Designing a nanobody against a PRC-barrel protein

An arginine on a loop of the target places a positive charge beside a stretch of small and nonpolar residues. The target is a PRC-barrel domain containing protein from an unclassified Jatrophihabitans, possibly just one domain of it, and the binder is a nanobody. All structures and binding outcomes here are computer predictions, not laboratory measurements.

Target sequence: MDAADLTCELIGRDVLDAAGQRLGRVDSLYRDFDTPDLAFAAVAMIRRGWRRLVFVPLAGATLGEASVMLRCGALLARRAPQVRPGCGLPVEREADLYRHYDIAYRPRERGAARLLTVGQGKHRR

Starting nanobody: QVQLQESGGGSVQPGGSLTLSCAASGYTFSLYTMGWFRQAPGKENEGVAAISNLGDITTYADSVKGRFTISRDNAKDTVYLRMNSLKPEDTAIYYCASAIIYTLRPENYHYWGQGTQVTVSS

Backbone model:
Amino acid sequence: MDAADLTCELIGRDVLDAAGQRLGRVDSLYRDFDTPDLAFAAVAMIRRGWRRLVFVPLAGATLGEASVMLRCGALLARRAPQVRPGCGLPVEREADLYRHYDIAYRPRERGAARLLTVGQGKHRR
Amino acid sequence: QVQLQESGGGSVQPGGSLTLSCAASGYTFSLYTMGWFRQAPGKENEGVAAISNLGDITTYADSVKGRFTISRDNAKDTVYLRMNSLKPEDTAIYYCASAIIYTLRPENYHYWGQGTQVTVSS
């Protein structure tokens, strides 16, 4: 199953942390430039009354029937870089995201983004 | 280019032991769940064991629990399957495979080895 097939399965799923606490729903999915596989999900959640997209790693995540359970805990995830819905992660914030999760980061030449959108759900108005 | 290469297959008498190895290259091994799968003639591919990317969680098929042990060495980019108390019904081609998510479902695995034959005969 390639990244496109897994993408269709993941978009819109409930996201649970490692202890089963609900974080939100998968809004969009990202791969690292150097691999065809998914690396992060942007999870839609409500923060202080507004919708935000919080980035979480997918390595080791478990699929349930209607959910995906992350390897990381909710506290770590809620402190990760976040953006407003409809915005991608700015390239200058990629290093902070990777460092937040202890993933090695190598910037691309000419300021190109390392995280590439693979799929996204429909945004609410 | 991702490559997975199994080794350690062979023939053994019932009750015997074998250890399979799978060497990975071409990707960052420590980001991937590794699984062992097997296919006997005329049967569907079945999940045997899975180990999480960091090695801290393992899952086994009921038919092999207590007899098989999956392990990994992220410094050597290698996953192992130690098989003890082998039975004739364990006869199959064994495949290693990689996935980003932690699963025993073969359809969720992106990269596959070529397979190694294990034969348990009386």

Residues are numbered sequentially along each chain, without an antibody numbering scheme. The binder's CDR1 meets the target's Thr35 and Asp37, CDR2 meets Arg71, and CDR3 lies along Leu58 to Leu63, also reaching Met1, Leu6 and Asp37. Each trial alters the template, meaning the best design so far.

Trial 1. What does N53D, in CDR2, do to predicted binding? Result: It weakens it greatly. The binder's Asn53 only grazes the target's Ala59 and Gly60, and with aspartate the model finds no reliable pose. A charge may be unwelcome beside these nonpolar residues. The template stays.

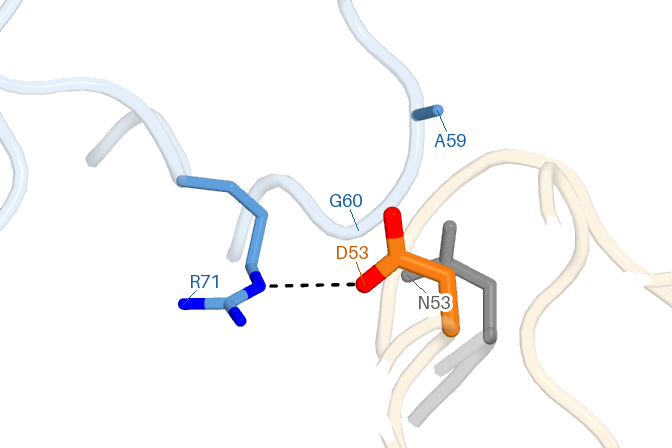
N53D near the target's Ala59, Gly60 and Arg71, with the old side chain gray, the new one orange and target residues blue. Here and below, any dashes link polar atoms that lie close in one sampled model; the discussion ignores those that don't recur across predictions.

Trial 2. How does D56I, in CDR2, affect predicted affinity? Result: Affinity falls sharply. The binder's Asp56 forms a salt bridge with the target's Arg71. Isoleucine cannot pair with a charge, which probably explains why the variant has no dependable placement. Asp56 stays.

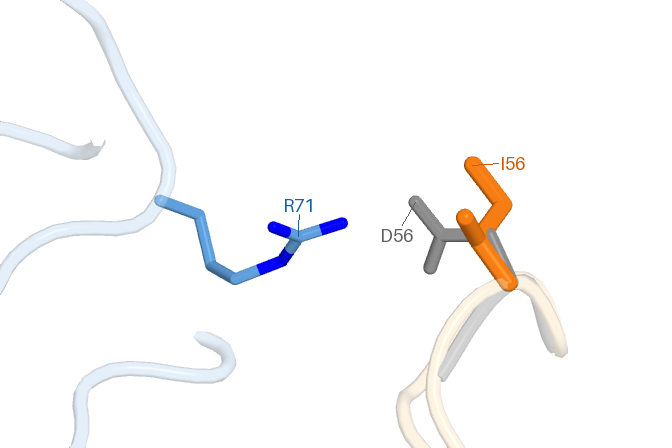
D56I and the target's Arg71, with the variant laid onto the earlier pose.

Trial 3. If T28R in CDR1 and N108L in CDR3 were the only differences from the template, would predicted binding remain the same? Result: No, it would increase. The binder's Thr28 has no steady contact, whereas the longer Arg28 hydrogen-bonds to the backbone of the target's Ala104, despite the like charge of Arg114 nearby. The binder's Asn108 just brushes the target's Met1, while Leu108 packs against it, a natural nonpolar pairing. Either change or both could account for the gain, and both enter the template.

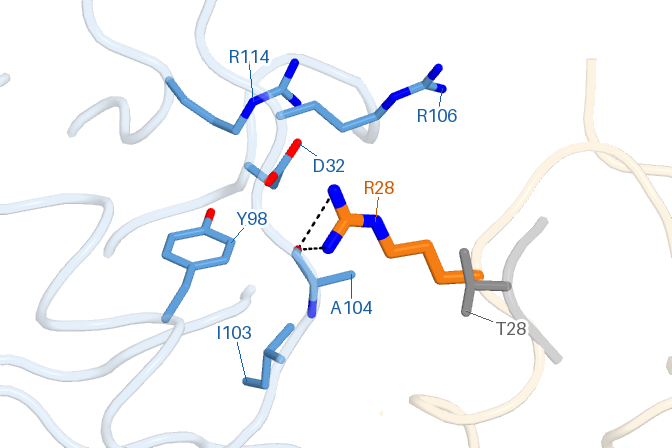
T28R among the target's Asp32, Tyr98, Ile103, Ala104, Arg106 and Arg114.

Trial 4. What does N53D do to predicted binding in this template? Result: It weakens it greatly. The binder's Asn53 rests against the target's Ala59, while Asp53 forms a salt bridge with Arg71. Elsewhere, the binder's CDR3 contacts shift and its Arg28 loses the bond to the target's Ala104. The new charge pair apparently does not cover the costs, and Asn53 stays.

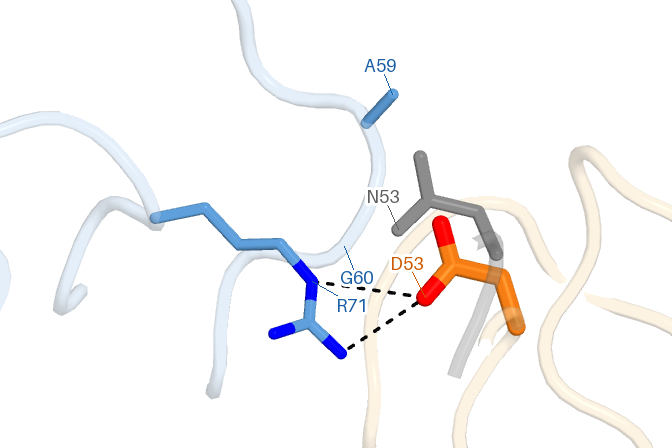
N53D beside the target's Ala59, Gly60 and Arg71.

Trial 5. How does D56W, in CDR2, affect predicted affinity? Result: Affinity drops steeply. Tryptophan can stack against arginine in principle, but here the salt bridge to the target's Arg71 goes and no trustworthy pose emerges. Together with the isoleucine variant, this suggests that the position needs its negative charge. The template is unchanged.

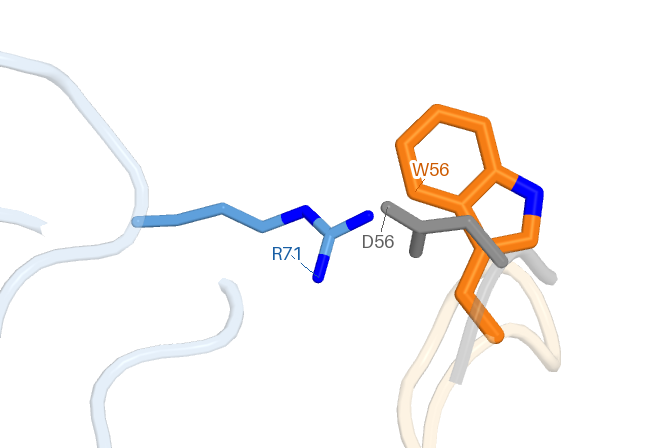
D56W and the target's Arg71.

Trial 6. If Y111F, in CDR3, were the only difference, would predicted binding remain the same? Result: No, it would increase. The binder's Tyr111 packs against the target's Asp37 and hydrogen-bonds to it. Phenylalanine, lacking the hydroxyl, settles against Pro36 instead. The binder's His110 now packs against the target's Asp37, while its Arg105 loses a salt bridge to the target's Glu9. Proline's nonpolar ring plausibly suits a plain aromatic partner. Phe111 is carried forward.

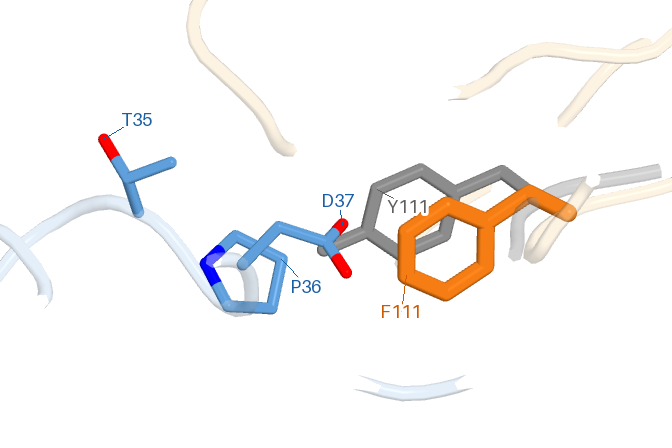
Y111F beside the target's Thr35, Pro36 and Asp37.

Trial 7. What does H110K, in CDR3, do to predicted binding? Result: It strengthens it. The binder's His110 touches the target's Met1, Asp2 and Asp37, hydrogen-bonding to the last. Lys110 still lies against Asp37 but bonds to the backbone of Pro36. The binder's Val2, Tyr27 and Arg28 gain packing on the target's Pro36, Thr35 and Asp32 respectively, while some contacts with Asp37 and Met1 lapse. A flexible, positive side chain may seat the binder better on this acidic loop. Lys110 joins the template.

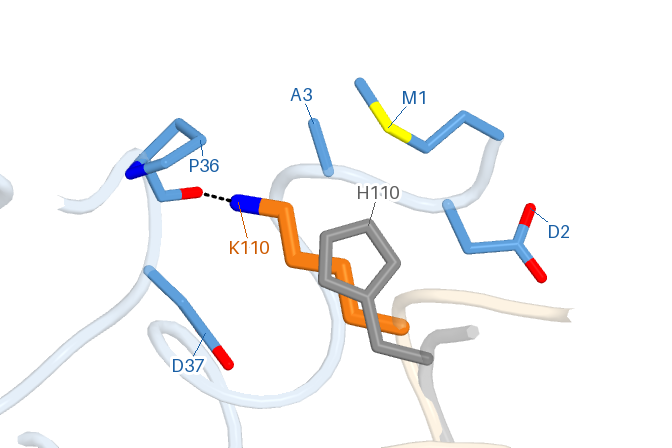
H110K with the target's Met1, Asp2, Ala3, Pro36 and Asp37.

Trial 8. How does N53D affect predicted affinity with Phe111 and Lys110 in place? Result: Affinity falls sharply. The binder's Asp53 keeps asparagine's packing on the target's Ala59 and adds a salt bridge to Arg71, though the binder's Arg28 comes off the target's Asp32. These contacts hardly explain so large a loss. Across all three templates, the cost may lie in partly burying a charge or placing another acid near the binder's Asp56. Asn53 stays.

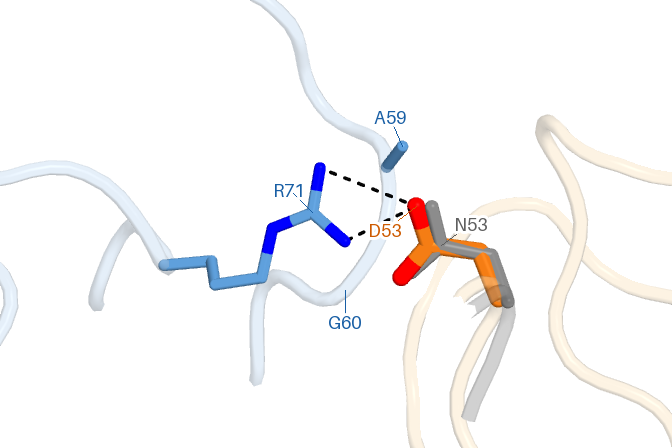
N53D with the target's Ala59, Gly60 and Arg71.

Trial 9. If K110R, in CDR3, were the only difference, would predicted binding remain the same? Result: No, it would decrease. Like lysine, the binder's Arg110 bonds to the backbone of the target's Pro36 and lies against Asp37. It adds a salt bridge with Asp37 and packing on Asp2 and Ala3. The contacts do not explain the decline, but positive charge alone seems insufficient. Lys110 stays.

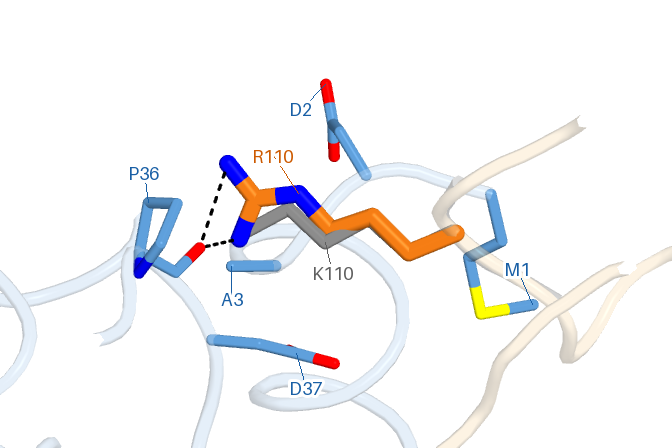
K110R with the target's Met1, Asp2, Ala3, Pro36 and Asp37.

Trial 10. What does S52Y, in CDR2, do to predicted binding? Result: It weakens it greatly. The binder's Ser52 scarcely reaches the target's Arg71, whereas tyrosine packs against Gly60 and Arg71 and hydrogen-bonds to Thr62. Meanwhile the binder's Tyr27 and Arg28 lose contacts with the target's Thr35, and Arg28 also leaves Asp32. The bulky ring may lever CDR1 away. Ser52 stays.

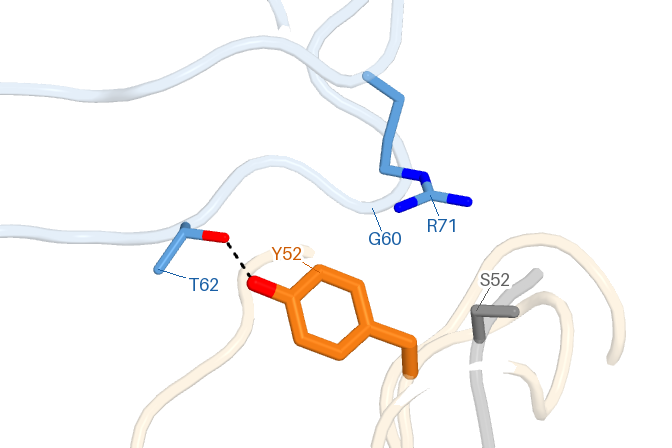
S52Y among the target's Gly60, Thr62 and Arg71.

Trial 11. How does Y27T, in CDR1, affect predicted affinity? Result: There is no discernible effect. The binder's Tyr27 packs against the target's Thr35, and Thr27 hydrogen-bonds to it instead. The binder's Tyr32 gains a bond to that same threonine, while its Arg28 loses a backbone bond there. The exchanges seem to balance, and the template keeps Tyr27.

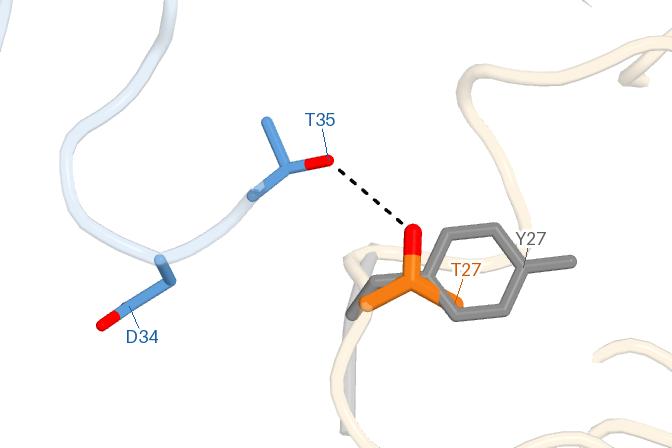
Y27T beside the target's Asp34 and Thr35.

Trial 12. If I57K, in CDR2, were the only difference, would predicted binding remain the same? Result: No, it would decrease. The binder's Ile57 packs against the target's Arg71. Lysine replaces that contact with a nearby positive charge, so repulsion is a likely cause. The binder's Tyr32 also loses its bond to the backbone of the target's Asp37. Ile57 stays.

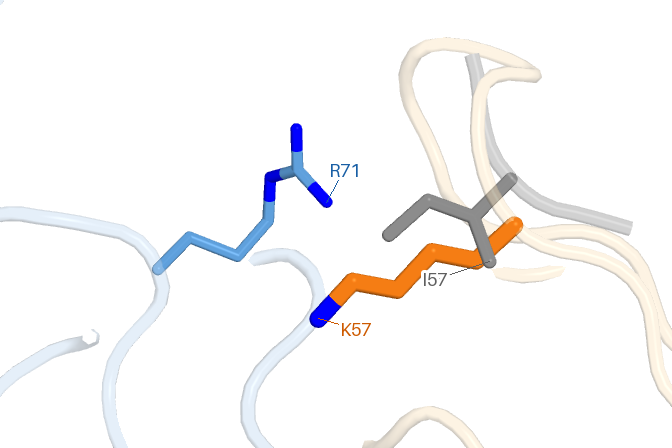
I57K and the target's Arg71.

Trial 13. What does G26V, in CDR1, do to predicted binding? Result: It weakens it. The binder's Gly26 grazes the target's Asp34, and valine makes no lasting contact. The binder's Tyr27 picks up Asp34, but its Arg28 loses hold of the target's Asp32 and Thr35. Glycine may permit a loop shape that branched valine resists. Gly26 stays.

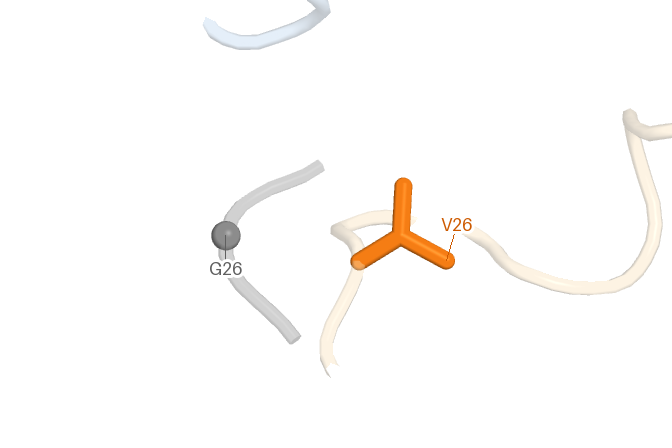
G26V, with no target residue close enough to be drawn.

Trial 14. How does Y27N, in CDR1, affect predicted affinity? Result: Affinity drops steeply. The binder's Asn27 rests against the target's Asp34, where tyrosine rests against Thr35. The binder's Arg28 loses contacts with the target's Asp32 and Thr35, and its Tyr32 loses the bond to the backbone of Asp37. Tyrosine and threonine both engage Thr35, which suggests that this contact matters more than side-chain size. Tyr27 stays.

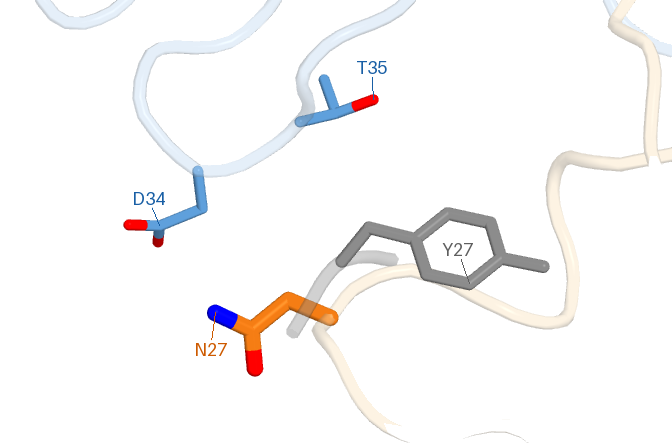
Y27N beside the target's Asp34 and Thr35.

Trial 15. If I101K, in CDR3, were the only difference, would predicted binding remain the same? Result: No, it would decrease greatly. The binder's Ile101 nestles among the target's Leu6, Ala61 and Leu63. With lysine the binder adopts a different pose, in which Lys101 pairs with the target's Glu9, nears the like-charged Arg13 and touches Leu63 and Gly64. The hydrophobic patch probably cannot accommodate a charge. Ile101 stays.

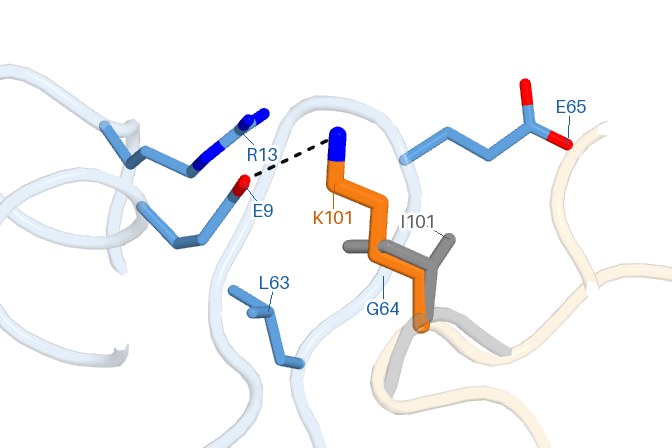
I101K near the target's Glu9, Arg13, Leu63, Gly64 and Glu65, with the old binder laid onto the new pose.

The best design is the template from trial 7, carrying T28R, N108L, H110K and Y111F. It is predicted to bind far better than the starting nanobody, with a confidently modelled interface.

Final nanobody: QVQLQESGGGSVQPGGSLTLSCAASGYRFSLYTMGWFRQAPGKENEGVAAISNLGDITTYADSVKGRFTISRDNAKDTVYLRMNSLKPEDTAIYYCASAIIYTLRPELYKFWGQGTQVTVSS

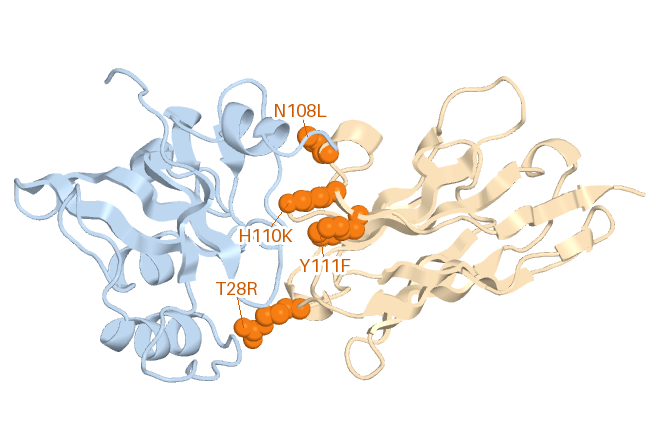
The whole final complex, with the target pale blue, the binder pale orange and side chains that differ from the start as orange spheres.

At the target's Leu58 to Leu63 stretch, the predictions favor nonpolar side chains. The binder's Ile100 and Tyr102 pack there and form backbone bonds with the target's Gly60 and Ala61, while its Ile101 covers Leu6, Ala61 and Leu63. The binder's Leu108 also ends up against Leu63.

Around the target's Arg71, they favor an acid at binder position 56, a nonpolar residue at 57, a small one at 52 and neutral asparagine at 53.

Along the target's Asp32 to Asp37 region, they favor lysine at binder position 110, phenylalanine at 111, glycine at 26, and tyrosine or threonine at 27. The binder's Tyr32 lies against the target's Thr35 and Asp37, and its Arg28, tested only alongside Leu108, links the target's Asp32, Thr35 and Ala104.

The predictions argue against losing the binder's Asp56, or introducing aspartate at 53, lysine at 57 or 101, bulk at 26 or 52, asparagine at 27, or arginine at 110. An added salt bridge does not by itself promise better predicted binding, especially when established contacts loosen elsewhere.